Design review of an antibody Fv against a DUF2508 family protein

The binder covered a mostly helical surface on a DUF2508 family protein from Eubacteriales. Methionine and leucine side chains formed a hydrophobic patch there, bordered by arginines and scattered acidic residues.

Target sequence: MKHLTRQEKKCQKERRALMAELDAATQALRANEKAFQEALDPFVIEQLTYQHAALRCRSRVLLRLLRKEDAPCR

Starting Fv: VH: QVQLQQSGPRLVRPSQTLSLTCAISGDSISHWLAEWSWIRQSPSRGLEWLGRTYDDEEWENDYAVSVKSRITVNPDTSRNQFTLQLNSVTPEDTALYYCARRNFVNSGDTIGYRFYWGQGTLVTVSS VL: QSALTQPASVSGSPGQSITISCTGTSSDVGRYYIVNWYQQHPDKAPKVLLYEDSQRASGVSSRFSGSKSGNTASLTISGLQAEDQADYHCSSNTGKKYLVFGGGTKLTVL

Structure prediction before any mutation:
Amino acid sequence: MKHLTRQEKKCQKERRALMAELDAATQALRANEKAFQEALDPFVIEQLTYQHAALRCRSRVLLRLLRKEDAPCR
Amino acid sequence: QVQLQQSGPRLVRPSQTLSLTCAISGDSISHWLAEWSWIRQSPSRGLEWLGRTYDDEEWENDYAVSVKSRITVNPDTSRNQFTLQLNSVTPEDTALYYCARRNFVNSGDTIGYRFYWGQGTLVTVSS
Amino acid sequence: QSALTQPASVSGSPGQSITISCTGTSSDVGRYYIVNWYQQHPDKAPKVLLYEDSQRASGVSSRFSGSKSGNTASLTISGLQAEDQADYHCSSNTGKKYLVFGGGTKLTVL
């Protein structure tokens, strides 16, 4: 049996962190969409719009990193 | 909730193209968190991943090396379905074919992957 | 030719614990160390049991546990029950492949 190397343990932690960040970003997107349904103030609506775009962009970056099928640590 | 319904011919002659369709209900094929895959299963090779498609500003495809020269996976957004085309089939392509959806995250439950599988289509390649 | 090796069959009696191994080659598969496990009953599509080596999918009993040491992953089923009789598959991503499955293990509950 072989032990995980120091780099392999670091790589697994980084992947788990990326997945946790994606989950958090996705949950934030759902919360943003719910807030849109209740918002009446034009400035709040504008803030929610920019927040949504930023969260979608962040989520896409995270997905691209997770979908990379080459070496696990790059 | 998300359901995948497969259709397509069950008998294909050698050298022809195998074509299968997977219709999606309960979610959009354009869901940017989803990946749409084809997997096959045979007694001699077990489960074998064939390829995927997903929407990332453009539709992207990744194919298994073993079939890369013969395979095409196409989304059809207007019909909310995706297809498998496998060219130049031989009897070794006889298998139970599954379409599948993979998510990297779910609705706040756990971090990871979920697969939603179609019902399977047994395709026989013979004369 | 599978890059992940599983035993062809395993058997156990109700109440016992059994372990199914999934061993990758020492090169590409071992580098990922990420293994998923699937349960497949006859005439049914596979379903996810464990992902990322040891994380249970939603609704999966704590009787199912996973571990990994070196390039070998293990699925352990404790308190074996008749409905656990099924085929079990492992999968992994490698640096050159998007998804590789093991050959599968038939579990018989005696």
């Amino acid at each position: 049996m072989k032990h995980l190397t120091r780099q392999e343990k670091k790589c697994q932690k980084e992947r788990r962190a990326l997945m946790a960040e994606l989950d958090a970003a996705t949950q934030a997107l759902r919360a943003n969409e719910k807030a849109f349904q209740e918002a009446l103030d034009p400035f709040v609506i504008e803030q929610l719009t920019y927040q949504h775009a930023a969260l979608r962009c962040r989520s896409r970056v995270l997905l691209r990193l997770l979908r990379k099928e080459d070496a696990p640590c790059r | 909730q998300v359901q995948l319904q497969q259709s397509g011919p069950r008998l294909v002659r050698p050298s022809q193209t195998l074509s299968l369709t997977c219709a999606i209900s309960g979610d959009s094929i354009s869901h940017w968190l989803a990946e749409w895959s084809w997997i096959r299963q045979s007694p001699s090779r077990g489960l074998e991943w064939l390829g995927r498609t997903y929407d990332d500003e453009e539709w992207e495809n990744d194919y298994a090396v073993s079939v890369k020269s013969r395979i095409t996976v196409n989304p059809d957004t207007s019909r909310n379905q995706f297809t498998l085309q496998l060219n130049s089939v031989t009897p070794e392509d006889t298998a139970l074919y599954y379409c599948a959806r993979r998510n990297f995250v779910n609705s706040g439950d756990t971090i990871g992957y979920r697969f939603y599988w179609g019902q399977g289509t047994l395709v026989t390649v013979s004369s | 030719q599978s890059a992940l090796t599983q035993p062809a069959s395993v058997s156990g009696s109700p109440g016992q614990s059994i372990t199914i191994s999934c061993t990758g080659t020492s090169s590409d598969v071992g580098r990922y160390y990420i293994v998923n496990w699937y349960q497949q009953h006859p005439d049914k599509a596979p379903k996810v049991l464990l992902y990322e080596d040891s994380q249970r999918a939603s609704g999966v009993s704590s009787r199912f546990s996973g571990s990994k040491s070196g390039n070998t992953a293990s699925l352990t089923i404790s308190g074996l029950q008749a409905e656990d009789q099924a085929d079990y598959h492992c999968s992994s991503n490698t640096g050159k492949k998007y998804l590789v499955f093991g050959g599968g293990t038939k579990l018989t509950v005696l």

All structures and binding changes described here were predicted by a computational model, and none was observed experimentally. Numbering is sequential along each chain rather than following an antibody scheme.

At the start, VH W32 in CDR-H1 and VH F104, V105, I111 and Y113 in CDR-H3 covered the hydrophobic patch. VH E35 formed a salt bridge with target R67, VH D56 and E57 with target R60 and R64, and VL E52 with target R16.

Trial 1 combined VH L33→N, E35→W and F104→Q with VL N93→H, and was predicted to diminish binding greatly. The variant could not be placed reliably. Likely costs were the salt bridge to target R67 and the phenyl ring against target L63, L66 and R67, though no mutation was isolated.

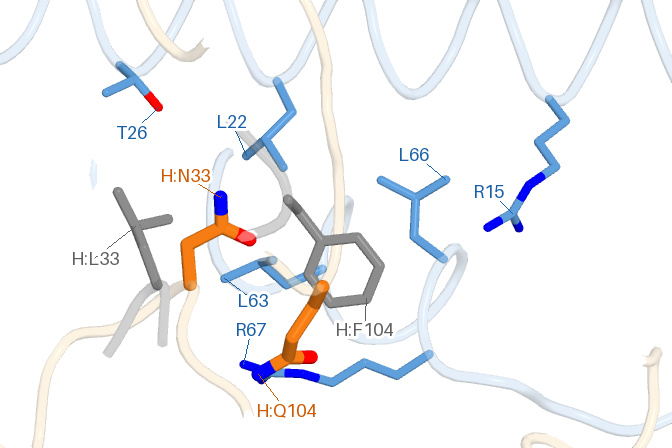
VH F104→Q and L33→N on the earlier pose near target T26, L63, L66 and R67, with old side chains gray, new ones orange and target residues blue. These views use one predicted model apiece and draw its polar contacts as dashes; a bond that most other predictions lack is treated as absent in the text.

Trial 2 paired VH N106→S with VL I34→F, and the predicted effect was neutral. In a shifted pose, the new CDR-L1 phenylalanine lay against target R16, whereas isoleucine had met R15. The serine found no steady partner, and VH packing on target T26 and R56 was lost.

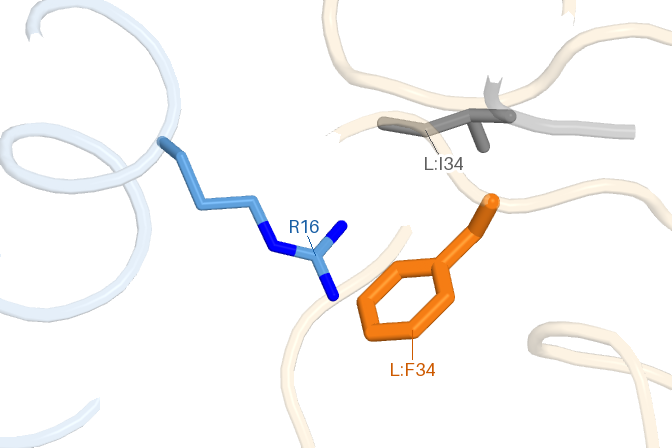
VL I34→F beside target R16, with the old binder overlaid on the new pose.

Trial 3 made VH F104→R and VL S26→W, with a strongly negative predicted effect. No dependable pose emerged. Since VL S26 had made no steady contact, the likelier cause was putting a positive charge among target L63, L66 and R67.

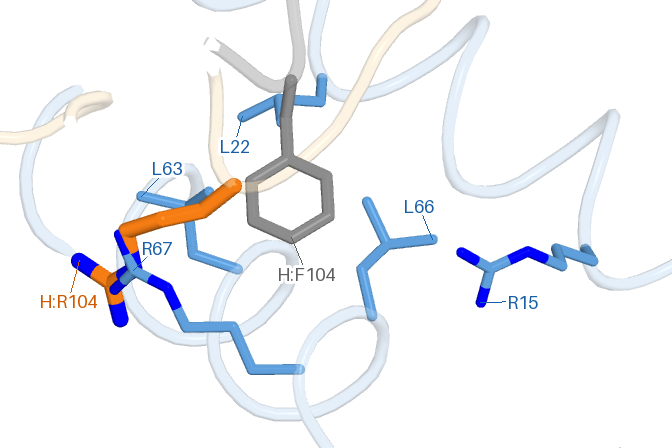
VH F104→R on the earlier pose near target L63, L66 and R67.

In trial 4, VH E35→Q and VL R31→L were predicted to diminish binding. The pose was uncertain. Glutamine keeps glutamate's shape without its charge, so losing the salt bridge to target R67 may have mattered. VL R31 had only grazed target E8.

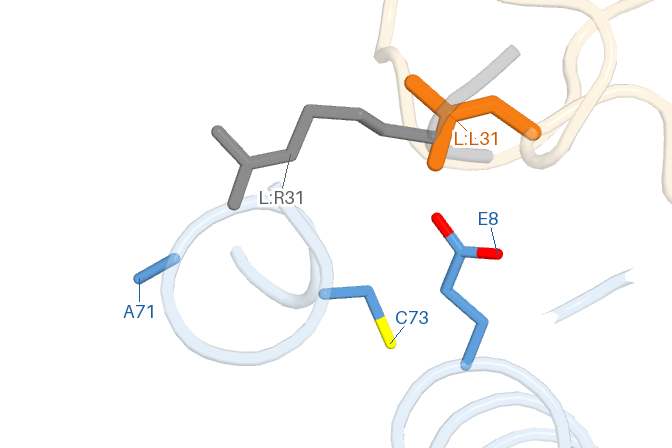
VL R31→L near target E8, A71 and C73.

Trial 5 introduced VH H31→D with VL Y33→K, I34→F and Y98→G, leaving predicted binding about the same. The lysine hydrogen-bonded to the backbone of target E69, and the phenylalanine kept the packing on target R15. The other two positions stayed disengaged. A pose shift cost CDR-H3 contacts with target M19 and T26, perhaps offsetting the new bond.

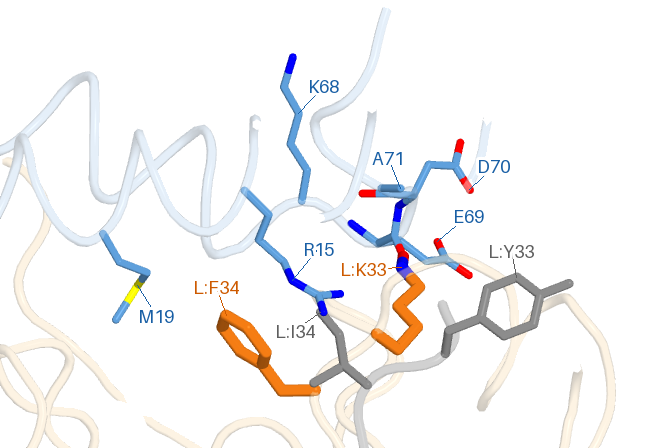
VL Y33→K and I34→F on the new pose near target R15 and E69.

For trial 6, VH Y113→R and VL K97→D, the predicted effect was neutral. Arginine preserved the packing on target M19 and added a salt bridge to target D23, while the aspartate brushed target P72. The pose shifted and gained further contacts, so the lack of benefit went unexplained.

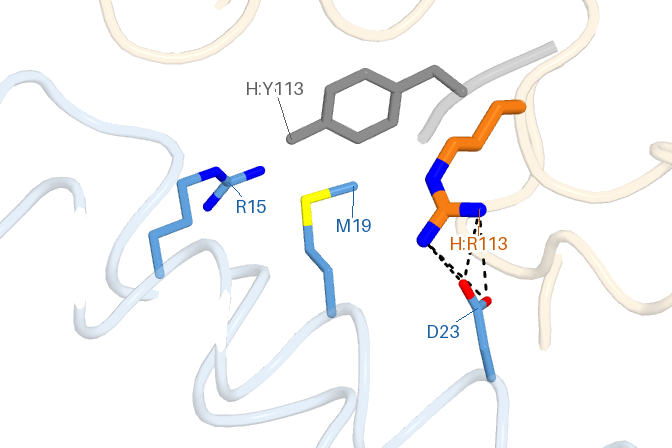
VH Y113→R near target R15, M19 and D23.

Trial 7 tested VH R52→D and VL K96→R, and the predicted effect was negative. The original residues had only skimmed target R67 and E69, respectively. With no reliable pose for the variant, the contacts offered no clear cause.

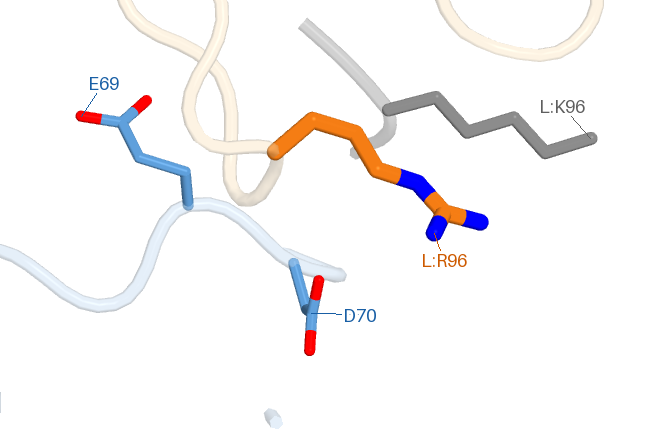
VL K96→R on the earlier pose near target E69 and D70.

Trial 8 joined VH W32→E and I111→P to VL G95→D and Y98→G, a set predicted to diminish binding. The tryptophan had covered target L29, R56, S59 and L63, and the isoleucine target M19, A20 and D23. Neither CDR-L3 position had a steady contact, but moving a glycine can alter a loop's shape. The new pose was unresolved, and the cost could not be assigned.

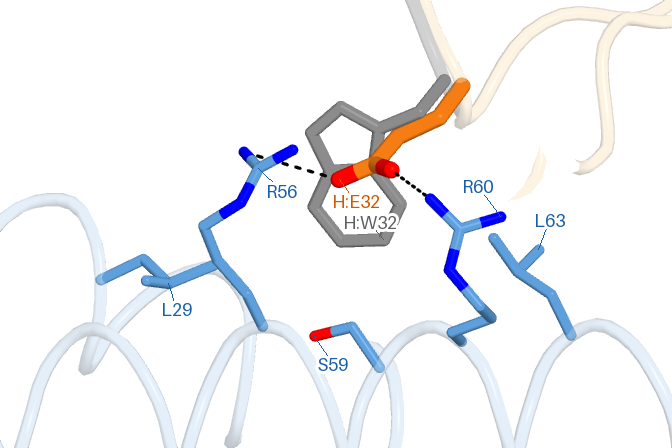
VH W32→E near target L29, R56, S59 and L63.

Trial 9 comprised VH R52→T, D56→S and S107→K with VL Y32→F. Its predicted effect was negative, and its placement uncertain. Serine could not replace the aspartate's salt bridges to target R60 and R64, a plausible cause given that the other positions had made only glancing contact.

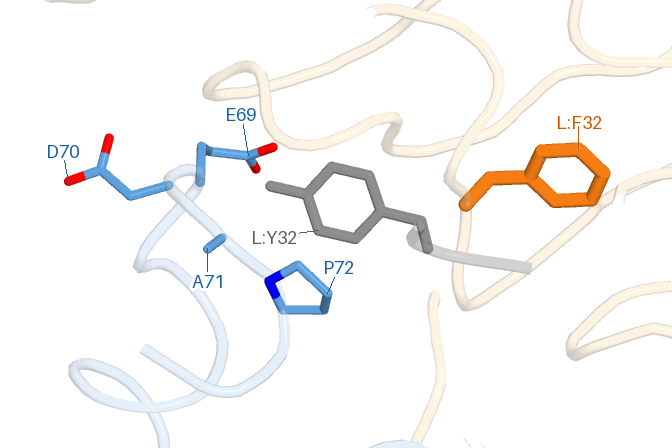
VL Y32→F on the earlier pose near target E69, D70, A71 and P72.

Trial 10 combined VH Y113→R with VL G95→R, and predicted binding hardly moved. VH R113 again engaged target M19 and D23, VL R95 grazed target P72 and C73, and VH F104 lost target L66. The starting design remained the running best.

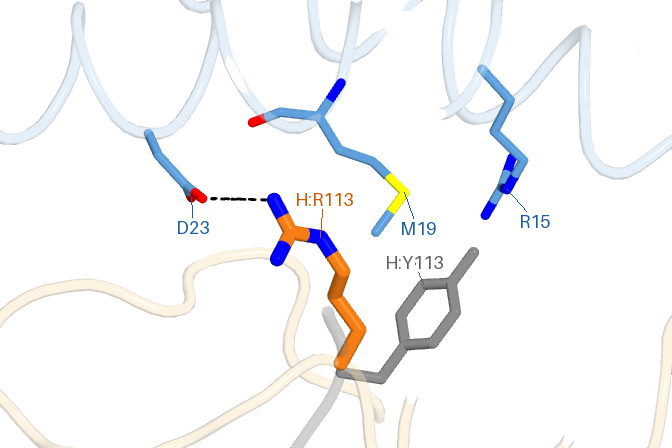
VH Y113→R beside target R15, M19 and D23.

Trial 11 made VH N106→S, S107→N and I111→P with VL D53→N, which together were predicted to boost binding. VH S106 hydrogen-bonded to target D23 through both backbone and side chain, where asparagine had scarcely reached it. Proline kept only the packing on target M19 and may have stiffened CDR-H3, while the new asparagines made little or no contact. The pose shifted, pairing VH R102 with target E69. All four mutations entered the running best, their separate contributions unknown.

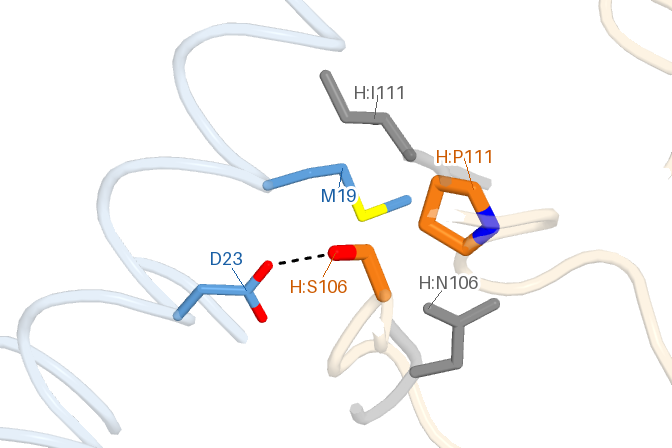
VH I111→P and N106→S on the new pose near target M19 and D23.

In trial 12, VH L33→Y and S106→D with VL N93→S and Y98→M had a neutral predicted effect. Tyrosine still rested on target T26, and both VL positions stayed near target E69. Aspartate lost the hydrogen bonds to the like-charged target D23, possibly balanced by a new backbone bond from VH W32 to target R67.

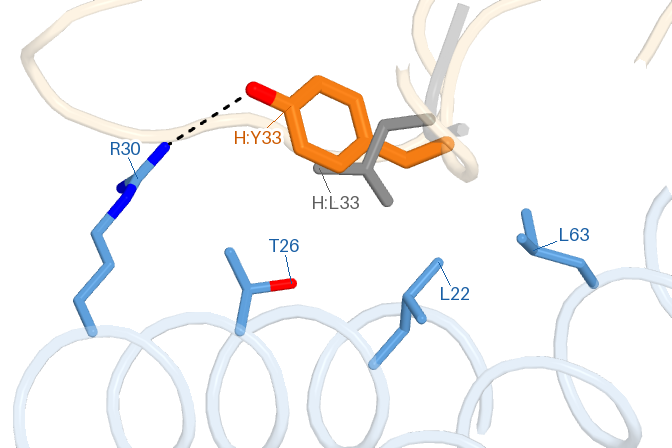
VH L33→Y near target L22, T26, R30 and L63.

Trial 13 brought together VH D56→S and G112→L with VL Y32→V and G95→A, and was predicted to diminish binding sharply. No trustworthy pose remained. The mutations removed the acid facing target R60 and R64 and a ring lying on target E8, C11 and R74. They also altered a glycine whose backbone had bonded to target E69. Any of these could have contributed.

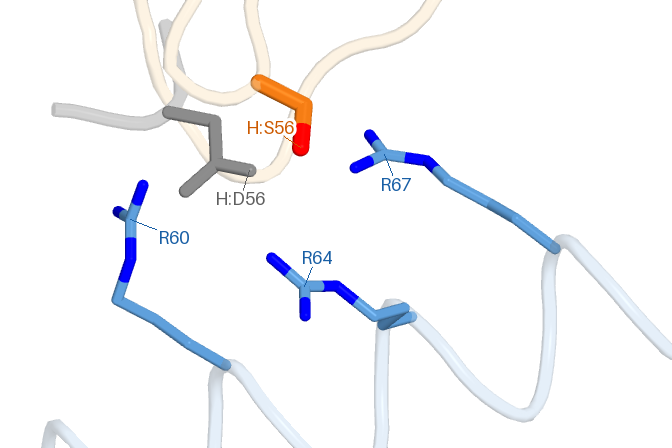
VH D56→S near target R60, R64 and R67.

Trial 14 paired VH W32→E with VL I34→F, and the predicted effect was positive. Glutamate traded broad packing for a salt bridge to target R56 and a backbone hydrogen bond to target R67. Phenylalanine reached target E69 as well as R15, and VL E52 switched from target R16 to R15. An acid plausibly suited this arginine-rich edge, although both mutations had appeared in earlier sets without benefit, suggesting that context mattered. Both were carried forward.

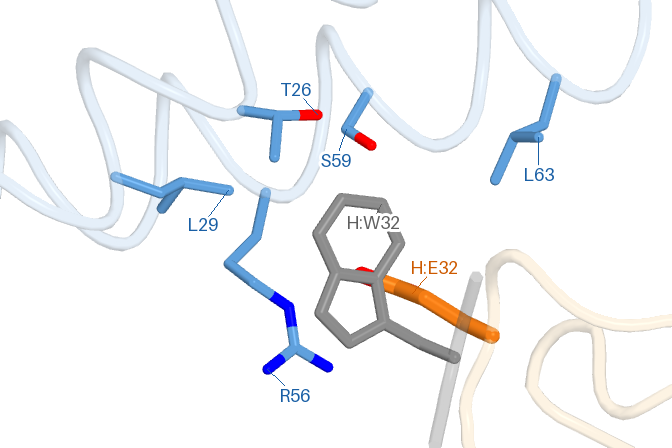
VH W32→E near target T26, L29, R56 and L63.

Trial 15, VL S54→N and N93→S, left predicted binding essentially unchanged. The new CDR-L2 asparagine gained a hydrogen bond to target Q12, while the shorter serine in CDR-L3 gave up a bond and packing at target E69. The two may have cancelled.

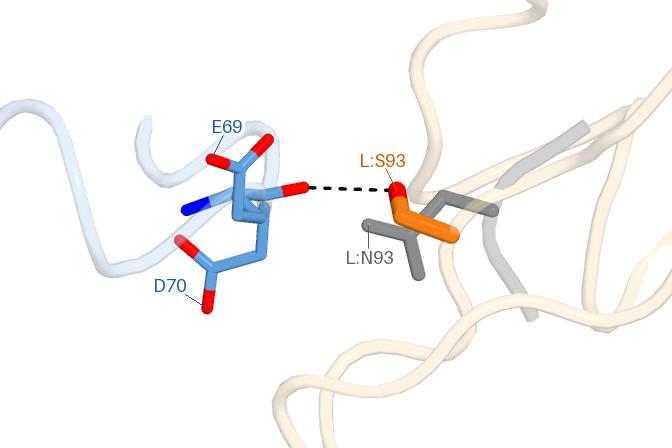
VL N93→S near target E69 and D70.

Trial 16 introduced VH E57→L and G112→Y with VL Y33→K and L99→Y, and was predicted to boost binding. VL K33 exchanged packing on target C11, R15 and C73 for a salt bridge to target D70. VL Y99 hydrogen-bonded to target E69, where leucine had lacked a partner. VH L57 kept its packing on target R60 but lost the salt bridges, and VH Y112 only grazed target M19. Better pairing with the target's acidic loop may explain the gain. This variant became the running best.

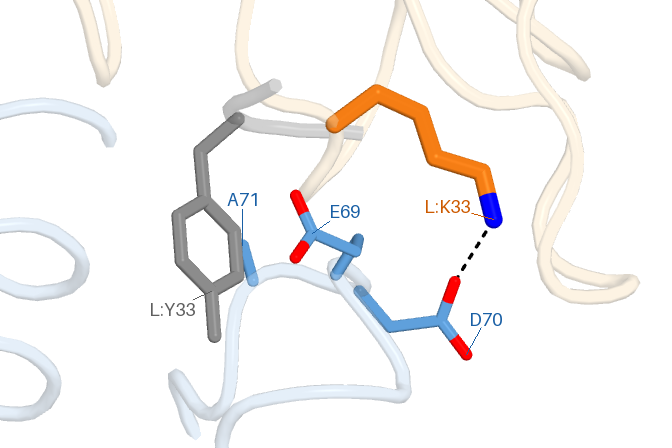
VL Y33→K on the new pose near target E69, D70 and A71.

Trial 17 made VH E35→R, R102→K, F104→L and G108→A, with a strongly negative predicted effect. The variant had no settled pose. Reversing the charge opposite target R67 probably hurt. Also at risk were the VH R102 salt bridge to target E69, the ring that by then lay on target M19, L22 and D23, and the glycine's backbone bond to target D23.

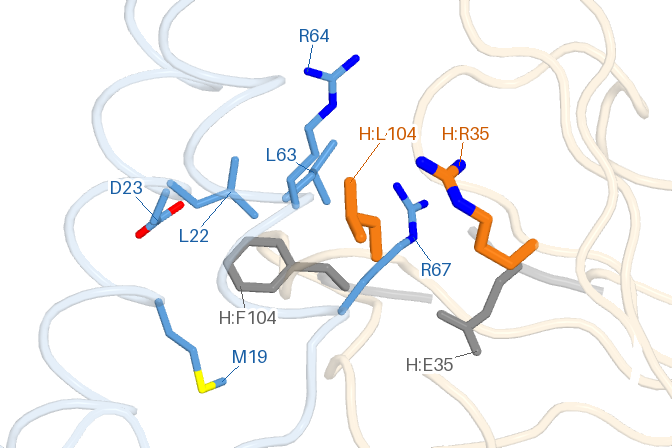
VH F104→L and E35→R on the earlier pose near target M19, L22, D23 and R67.

The best design overall came from trial 16 and was predicted to bind far better than the start. It carried VH W32→E, E57→L, N106→S, S107→N, I111→P and G112→Y, with VL Y33→K, I34→F, D53→N and L99→Y.

Final Fv: VH: QVQLQQSGPRLVRPSQTLSLTCAISGDSISHELAEWSWIRQSPSRGLEWLGRTYDDLEWENDYAVSVKSRITVNPDTSRNQFTLQLNSVTPEDTALYYCARRNFVSNGDTPYYRFYWGQGTLVTVSS VL: QSALTQPASVSGSPGQSITISCTGTSSDVGRYKFVNWYQQHPDKAPKVLLYENSQRASGVSSRFSGSKSGNTASLTISGLQAEDQADYHCSSNTGKKYYVFGGGTKLTVL

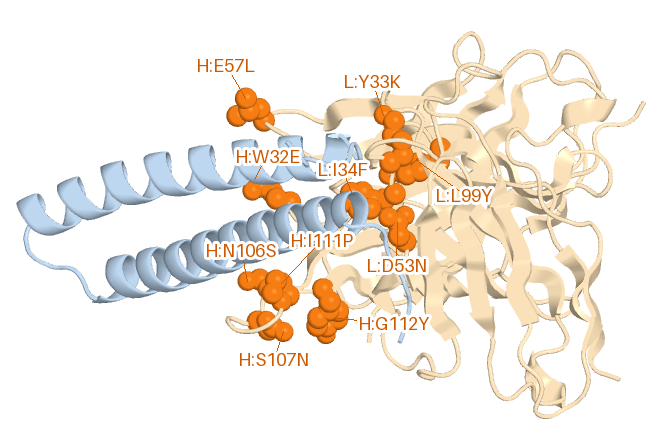
The final complex, with the target pale blue, the binder pale orange and side chains that differ from the start as orange spheres.

The predictions favored acids at VH 32, 35 and 56, facing target R56, R67 and the R60/R64 pair, respectively. They favored hydrophobic cover of target M19, L22 and L63 by VH L33, F104, P111 and Y113, with a small polar residue at VH 106 and the adjoining backbone hydrogen-bonding to target D23. On VL, the preferred design offered a ring at 34 against target R15, lysine at 33 for target D70, and hydrogen-bond donors at 93 and 99 for target E69.

The predictions argued against replacing VH E35, D56 or F104, since every set that did so fared worse, although none of those mutations was tested alone. Positive charges facing the target's arginines looked especially risky, and an added salt bridge, such as that from VH R113, did not ensure a predicted gain.